Side-chain replacements in a minibinder against a WLM domain-containing protein

The starting design was a 91-residue minibinder that laid its second and third helices against a mostly helical surface of a eukaryotic WLM domain-containing protein. All structures and changes in binding were computed, not measured at the bench.

Target sequence: MEWQIPTIRALKRQPQVDEAQRILERIASYVLPIMSKRQYRVQQLLEFFPKNANLLGMNVNHGWKIYVRLRPAARPTSFLPFEDLLGTMLHELVHMKIGPHNAAFYKLLDELTSEMETLMAQGLIGGLASLARSSKTLAKDMCVALYSVRKYI

Starting binder sequence: SEEEKELKEAVKGSPKLERFLRIMLKILKGILDFLAKGELTKKTVKEIIEIFYEAFKEKFTDPEDKKKFKKLMKKIKKILKKHGVEVDFDD

Co-folded model of the target and the binder:
């Protein structure tokens, strides 16, 4: 059974709360397969907006809470590019196992990134298998898989 | 492989194209394996690759990225031709 993050919450006092919530849920959908494979269990995925503009993410107690900055410090009415947010999330997932930003940290980060990209490619290849069986199923499966890849790129 | 190295060099310095290439290489390997096993036809592979081109050609808005994308797709077209797949990308 795939692990689900029990709490995913955007900040209520920032603009576009519904979009921020959707962004967090999208981040979760990209990383949950990796988390399930590696038994990484995150209890809360939360937006934060810290005063320190260089602080992009934080992992508290090995996944009790993961915080992600969604918005540029100078422009809280906008959102950072999705690929950067996903990169922040992968970075914080590495902190489930490795604290310091050493060679082992970046090796694991590369592994998690490659695994995520493999799952996206497999989704597209799986749509090809549906193509061989049904043209209506083809259009839906391919659109979903293509959208996922386009959003990440 | 030398082909893989050439593709990676063509996209160097563009994070968007590097992500695209990493995913594209995985897809190409899977598709070409299915082609070799007879599980996909050359016609189907052509259609899939042309759909990919159309889906991503407008993703690259920066002029330098557009130039690199076109060069990358030309190289992929050459690789596909080695496997008997001729693709038609819009000019």
């Amino acid at each position: 059974m795939e692990w689900q993050i029990p709490t995913i919450r955007a900040l209520k006092r920032q603009p576009q709360v519904d979009e921020a919530q959707r962004i967090l849920e999208r981040i979760a959908s990209y990383v949950l397969p990796i988390m399930s494979k590696r038994q990484y269990r995150v209890q809360q995925l939360l937006e934060f907006f810290p005063k320190n503009a260089n602080l992009l993410g934080m992992n508290v107690n090995h996944g009790w809470k993961i915080y992600v900055r969604l918005r540029p410090a100078a422009r809280p009415t906008s959102f950072l590019p999705f690929e950067d947010l996903l990169g922040t999330m992968l970075h914080e997932l590495v902190h489930m196992k490795i604290g310091p930003h050493n060679a082992a940290f970046y090796k694991l980060l590369d592994e998690l990134t490659s695994e995520m990209e493999t799952l996206m490619a497999q989704g597209l290849i799986g749509g090809l298998a549906s193509l061989a069986r049904s043209s209506k199923t083809l259009a839906k499966d391919m659109c979903v898989a293509l959208y996922s890849v386009r959003k990440y790129i | 492989s030398e082909e893989e190295k050439e593709l990676k060099e063509a996209v160097k310095g563009s994070p968007k194209l590097e992500r695209f290439l990493r995913i594209m290489l995985k897809i190409l390997k899977g598709i070409l394996d299915f082609l070799a096993k007879g599980e996909l036809t050359k016609k189907t592979v052509k259609e899939i690759i042309e759909i990919f081109y159309e889906a991503f050609k407008e993703k690259f808005t920066d002029p330098e990225d557009k130039k690199k994308f076109k060069k990358l797709m030309k190289k992929i077209k050459k690789i596909l031709k080695k496997h008997g797949v001729e693709v038609d990308f819009d000019d």

On binder helix 2, Arg19 and Arg22 formed salt bridges with target Glu83 and Glu117, respectively, while Ile23, Ile27, Ile31 and Phe34 made a nonpolar stripe. On helix 3, Phe52, Ala55 and Phe56 gathered around target Leu146. This design was the initial baseline, and any variant that outranked the baseline took its place.

Following Phe20→Tyr and Ile31→Tyr, the complex showed greatly impaired predicted binding. Binder Phe20 had rested on target Ile153, and Ile31 on target Leu128, but the variant could not be placed reliably. Both replacements brought hydroxyl groups to nonpolar contacts, and either could have been responsible.

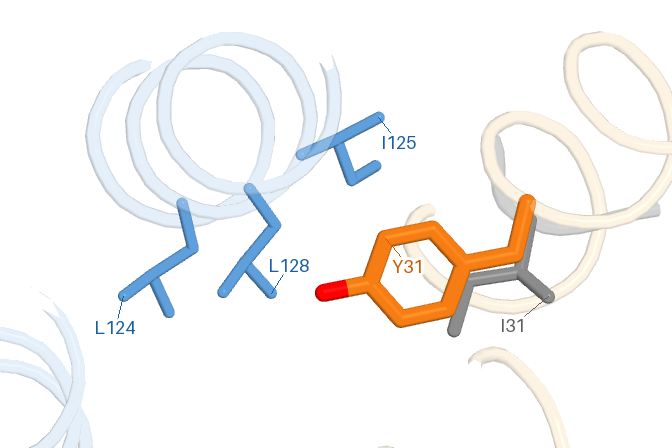
Ile31→Tyr beside target Leu124, Ile125 and Leu128, with the old side chain gray, the new one orange and target residues blue. The close-ups each come from a single predicted structure, whose polar contacts are dashed; the text counts only contacts that most of the models share.

The Ile31→Trp variant was predicted to bind far worse and was dropped. No dependable arrangement of the complex emerged. The space where isoleucine had met target Leu128 was probably too small for an aromatic ring, which would also fit the tyrosine result.

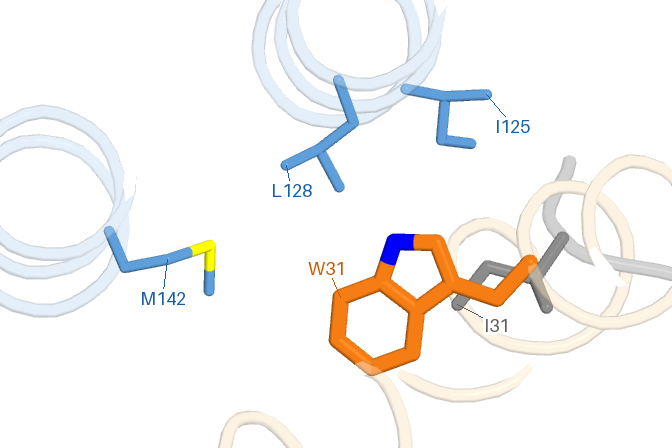
Ile31→Trp beside target Ile125, Leu128 and Met142.

Predicted affinity following Arg22→His turned out far lower, and the binder's position became uncertain. Histidine is shorter than arginine and mostly uncharged at neutral pH, so it probably could not sustain the salt bridge to target Glu117.

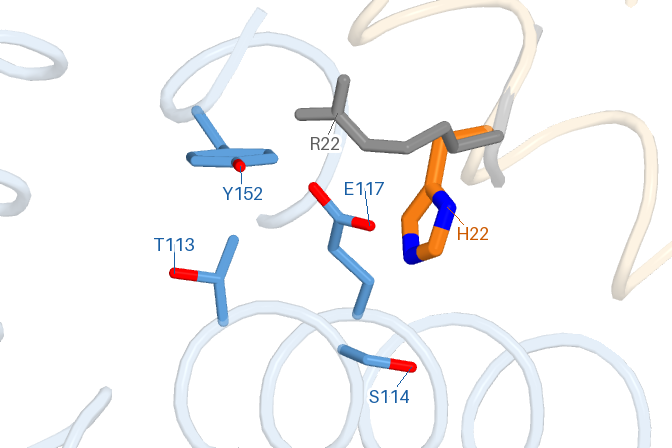
Arg22→His, overlaid on the baseline pose, near target Ser114, Glu117 and Tyr152.

Under Ile51→Leu and Phe56→Glu, the modelled interface became much weaker, with no well-defined pose. Binder Ile51 had only grazed target Leu146, whereas Phe56 had nestled among target Leu146, Val149, Arg150 and Ile153. Putting a charge in that largely nonpolar site seemed the likelier cause, although neither replacement was tested alone.

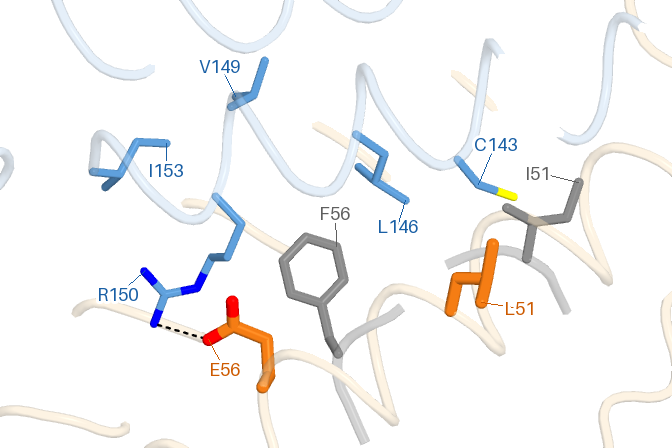
Phe56→Glu and Ile51→Leu near target Leu146, Val149, Arg150 and Ile153.

The pairing of Arg19→Phe with Arg22→His was computed to be strongly affinity-reducing. It removed the positive charges that had paired with target Glu83 and Glu117, and left no trustworthy complex. Since His22 had already fared badly alone, the effect of Phe19 remained unknown.

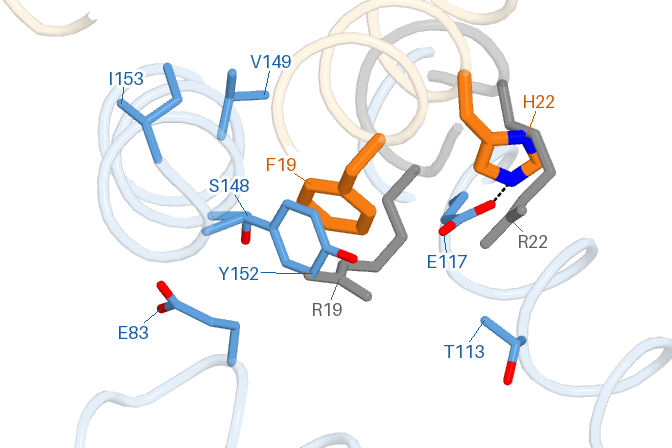
Arg19→Phe and Arg22→His near target Glu83, Glu117, Tyr152 and Ile153.

Following Gly30→Leu, the complex showed improved predicted binding, and this design became the baseline. Glycine had scarcely reached target Ile125, while leucine lay against both Ile125 and Gln122. Nearby, binder Lys26 left target Ala121 and gained a hydrogen bond to target Ser114. Leucine probably filled a gap and may also have steadied the helix, a conformation that flexible glycine disfavors.

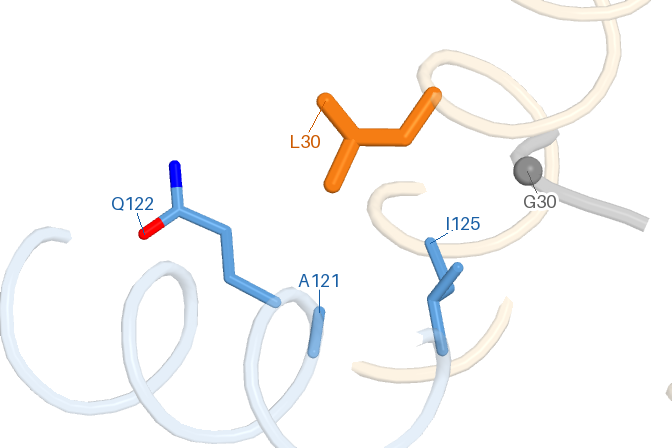
Gly30→Leu beside target Ala121, Gln122 and Ile125.

The variant carrying Arg22→Met and Ile23→His was expected to bind far worse and was set aside. Its placement was unreliable. Methionine could not keep the salt bridge to target Glu117, and histidine put a polar ring where isoleucine had touched target Val149, Tyr152 and Ile153. Either change might have sufficed.

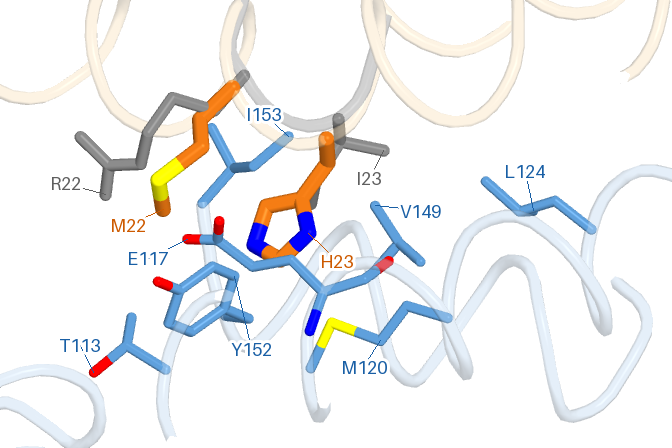
Ile23→His and Arg22→Met, overlaid on the baseline pose, near target Glu117, Val149 and Tyr152.

Computed affinity following Lys26→Thr and Ala55→Glu turned out much lower, without a credible pose. Threonine may have been too short to reproduce lysine's hydrogen bonds to target Ser114 and Thr118. Glutamate, meanwhile, introduced a charge where alanine had sat against target Leu146.

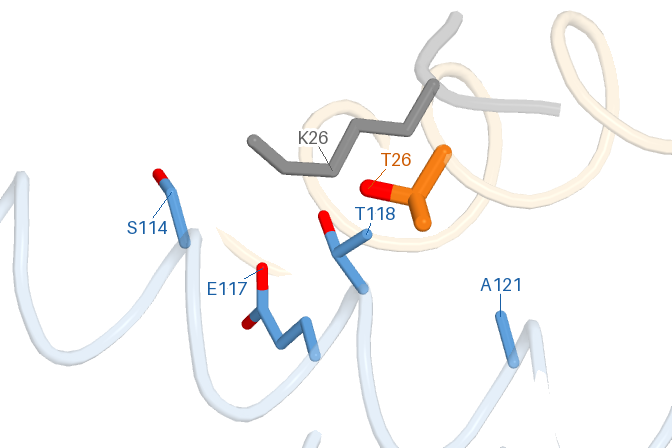
Lys26→Thr near target Ser114, Glu117 and Thr118.

Under Thr44→Asn and Ile48→Phe, the predicted interface became stronger, and both replacements entered the baseline. Binder Ile48 had touched target Leu128 and Ala129; the larger ring spanned target Leu124, Ile125, Leu128 and Met142. Binder Phe34 and Leu40 also gained contacts, although Arg19 lost its salt bridge to target Glu83. Position 44 stayed at the margin, so nonpolar packing by Phe48 was a plausible explanation, but it was not isolated.

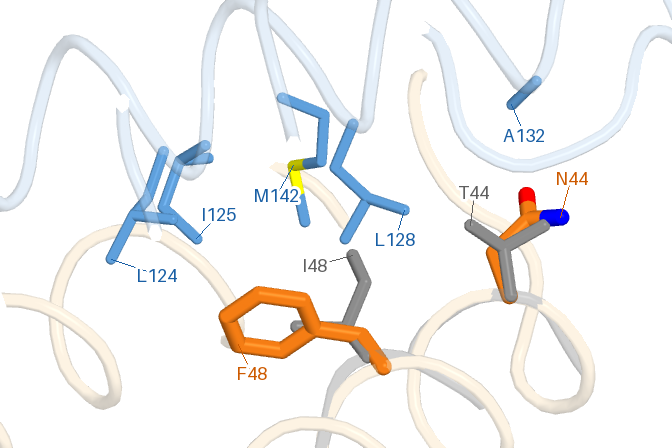
Ile48→Phe and Thr44→Asn, with the old binder overlaid on the new pose, near target Leu124, Leu128, Ala132 and Met142.

Lys26→Asn together with Leu30→Val was predicted to be affinity-reducing and was not kept. Valine retained leucine's partners, target Ala121, Gln122 and Ile125. Asparagine only brushed the surface and lost lysine's hydrogen bonds to target Ser114 and Thr118, which suggested that reach mattered at binder position 26.

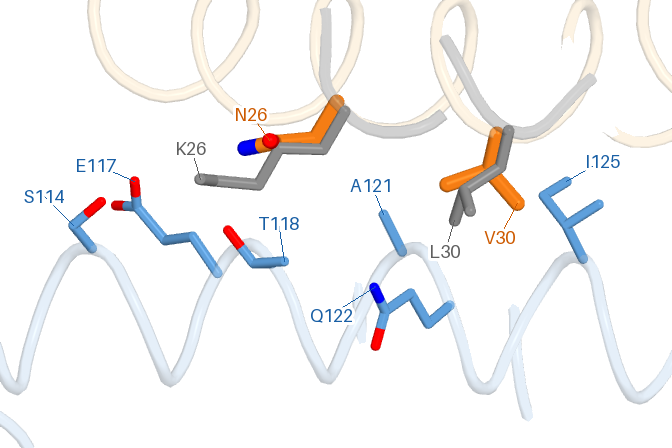
Lys26→Asn and Leu30→Val near target Ser114, Thr118, Gln122 and Ile125.

Following Phe52→Leu, the modelled complex showed improved binding and became the baseline. Both side chains touched target Leu146, so the direct contact did not explain the gain. The smaller residue may have let its neighbors settle: binder Phe48 now reached target Leu146, and binder Lys26 traded its hydrogen bonds for a salt bridge with target Glu117.

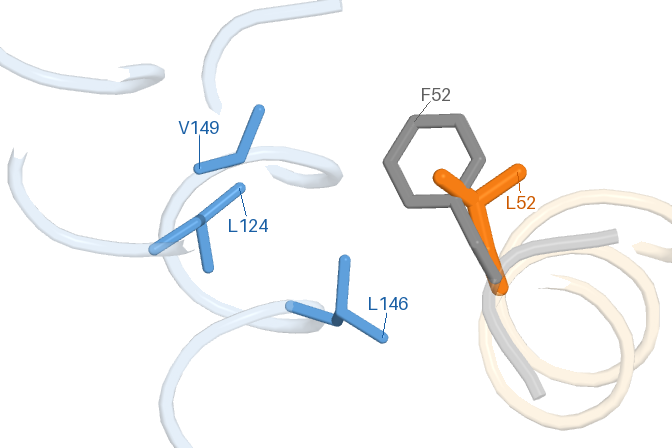
Phe52→Leu beside target Leu124, Leu146 and Val149.

The design with Ile27→Gln and Leu52→Met was predicted to bind far worse and was discarded. Isoleucine had covered target Ala121 and Ile125, and leucine target Leu146, but the new contacts could not be established. Burying a polar amide may have been costly, though methionine could also have contributed.

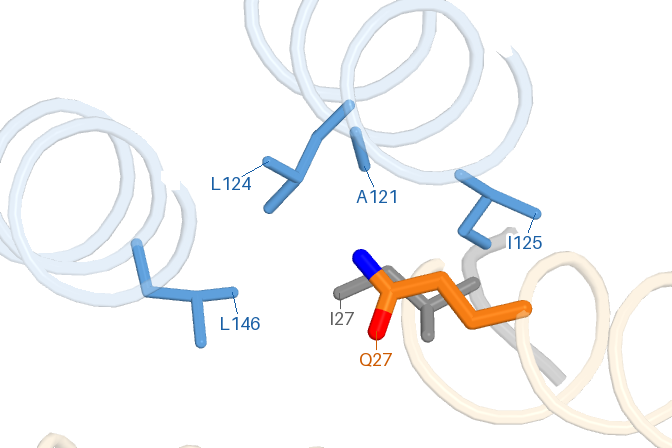
Ile27→Gln near target Ala121, Leu124 and Ile125.

Expected affinity following Lys26→Pro and Lys59→Leu turned out far lower. Proline gave up the salt bridge to target Glu117 and found no consistent partner; lacking an amide hydrogen, it may also have distorted helix 2. Leucine still touched target Ile153 but lost the hydrogen bond to the backbone of target Arg150. The two effects could not be separated.

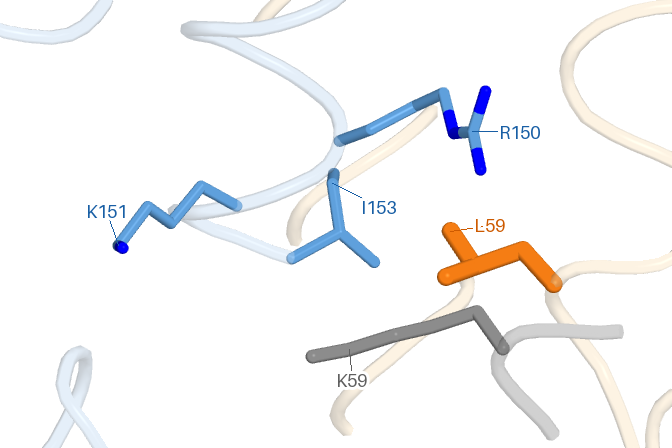
Lys59→Leu beside target Arg150, Lys151 and Ile153.

Under Ile51→Phe and Ala55→Val, the computed interface became stronger, and both were carried forward. Phenylalanine kept contact with target Cys143 and Leu146 and reached Leu138 instead of Ala139. Valine preserved alanine's contact with target Tyr147 and its backbone hydrogen bond to target Arg150, while adding packing against Leu146 and Arg150. Together, the larger side chains probably covered this patch more fully.

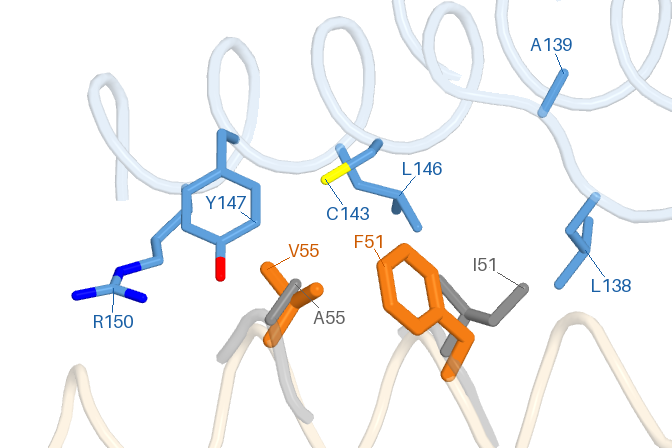
Ile51→Phe and Ala55→Val near target Leu138, Cys143, Leu146, Tyr147 and Arg150.

The combination of Ile23→Glu and Phe51→Ile was modelled as strongly affinity-reducing, and its bound arrangement was unresolved. The reversion removed the ring that had reached target Leu138. Glutamate replaced a nonpolar residue lying against target Val149, Tyr152, Ile153 and the acidic Glu117, so charge burial and repulsion may both have contributed.

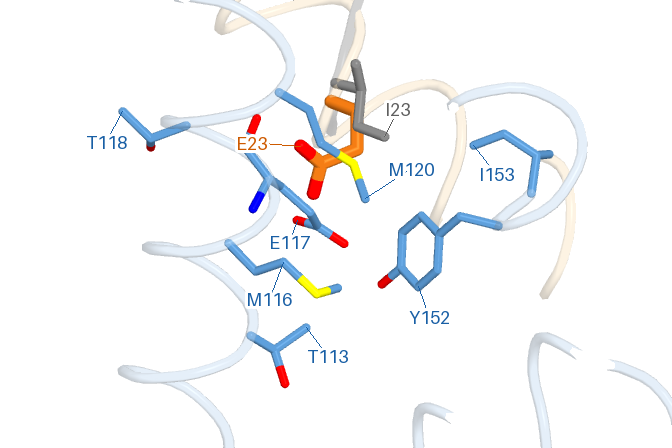
Ile23→Glu, overlaid on the baseline pose, near target Glu117, Met120, Tyr152 and Ile153.

The best design therefore carried Gly30→Leu, Thr44→Asn, Ile48→Phe, Ile51→Phe, Phe52→Leu and Ala55→Val. It ranked far above the start, with a confidently predicted interface.

Final binder sequence: SEEEKELKEAVKGSPKLERFLRIMLKILKLILDFLAKGELTKKNVKEFIEFLYEVFKEKFTDPEDKKKFKKLMKKIKKILKKHGVEVDFDD

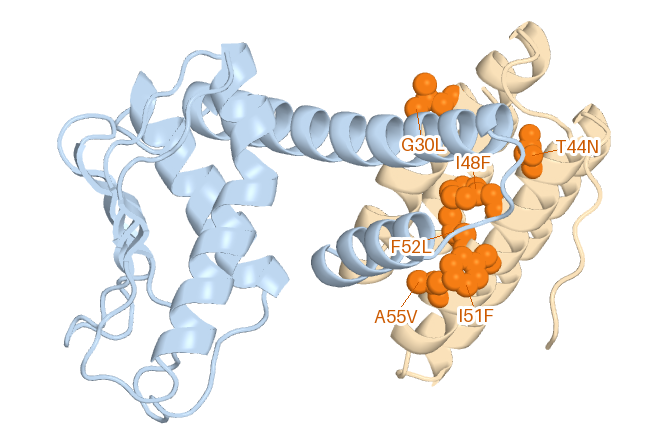
The final complex, with the target pale blue, the binder pale orange and side chains that differ from the start as orange spheres.

Against this target, the predictions favored a well-filled nonpolar face across two binder helices. On helix 2, that meant aliphatic residues at 27, 30 and 31 around target Ile125, and isoleucine at 23 against target Val149 and Tyr152. On helix 3, it meant phenylalanines at 48 and 51, leucine at 52 and valine at 55 around target Leu146, with Phe56 beside target Val149 and Ile153. Long, positive side chains were favored at the edges: binder Arg22 and Lys26 near target Glu117, and binder Lys59 at the backbone of target Arg150.

The clearest things to avoid were histidine at binder position 22, glycine at 30 and tryptophan at 31, and leucine was preferred to phenylalanine at 52. On the less certain evidence of paired replacements, the predictions also disfavored polar or acidic residues at 23, 27, 55 and 56, short side chains or proline at 26, and loss of the lysine at 59.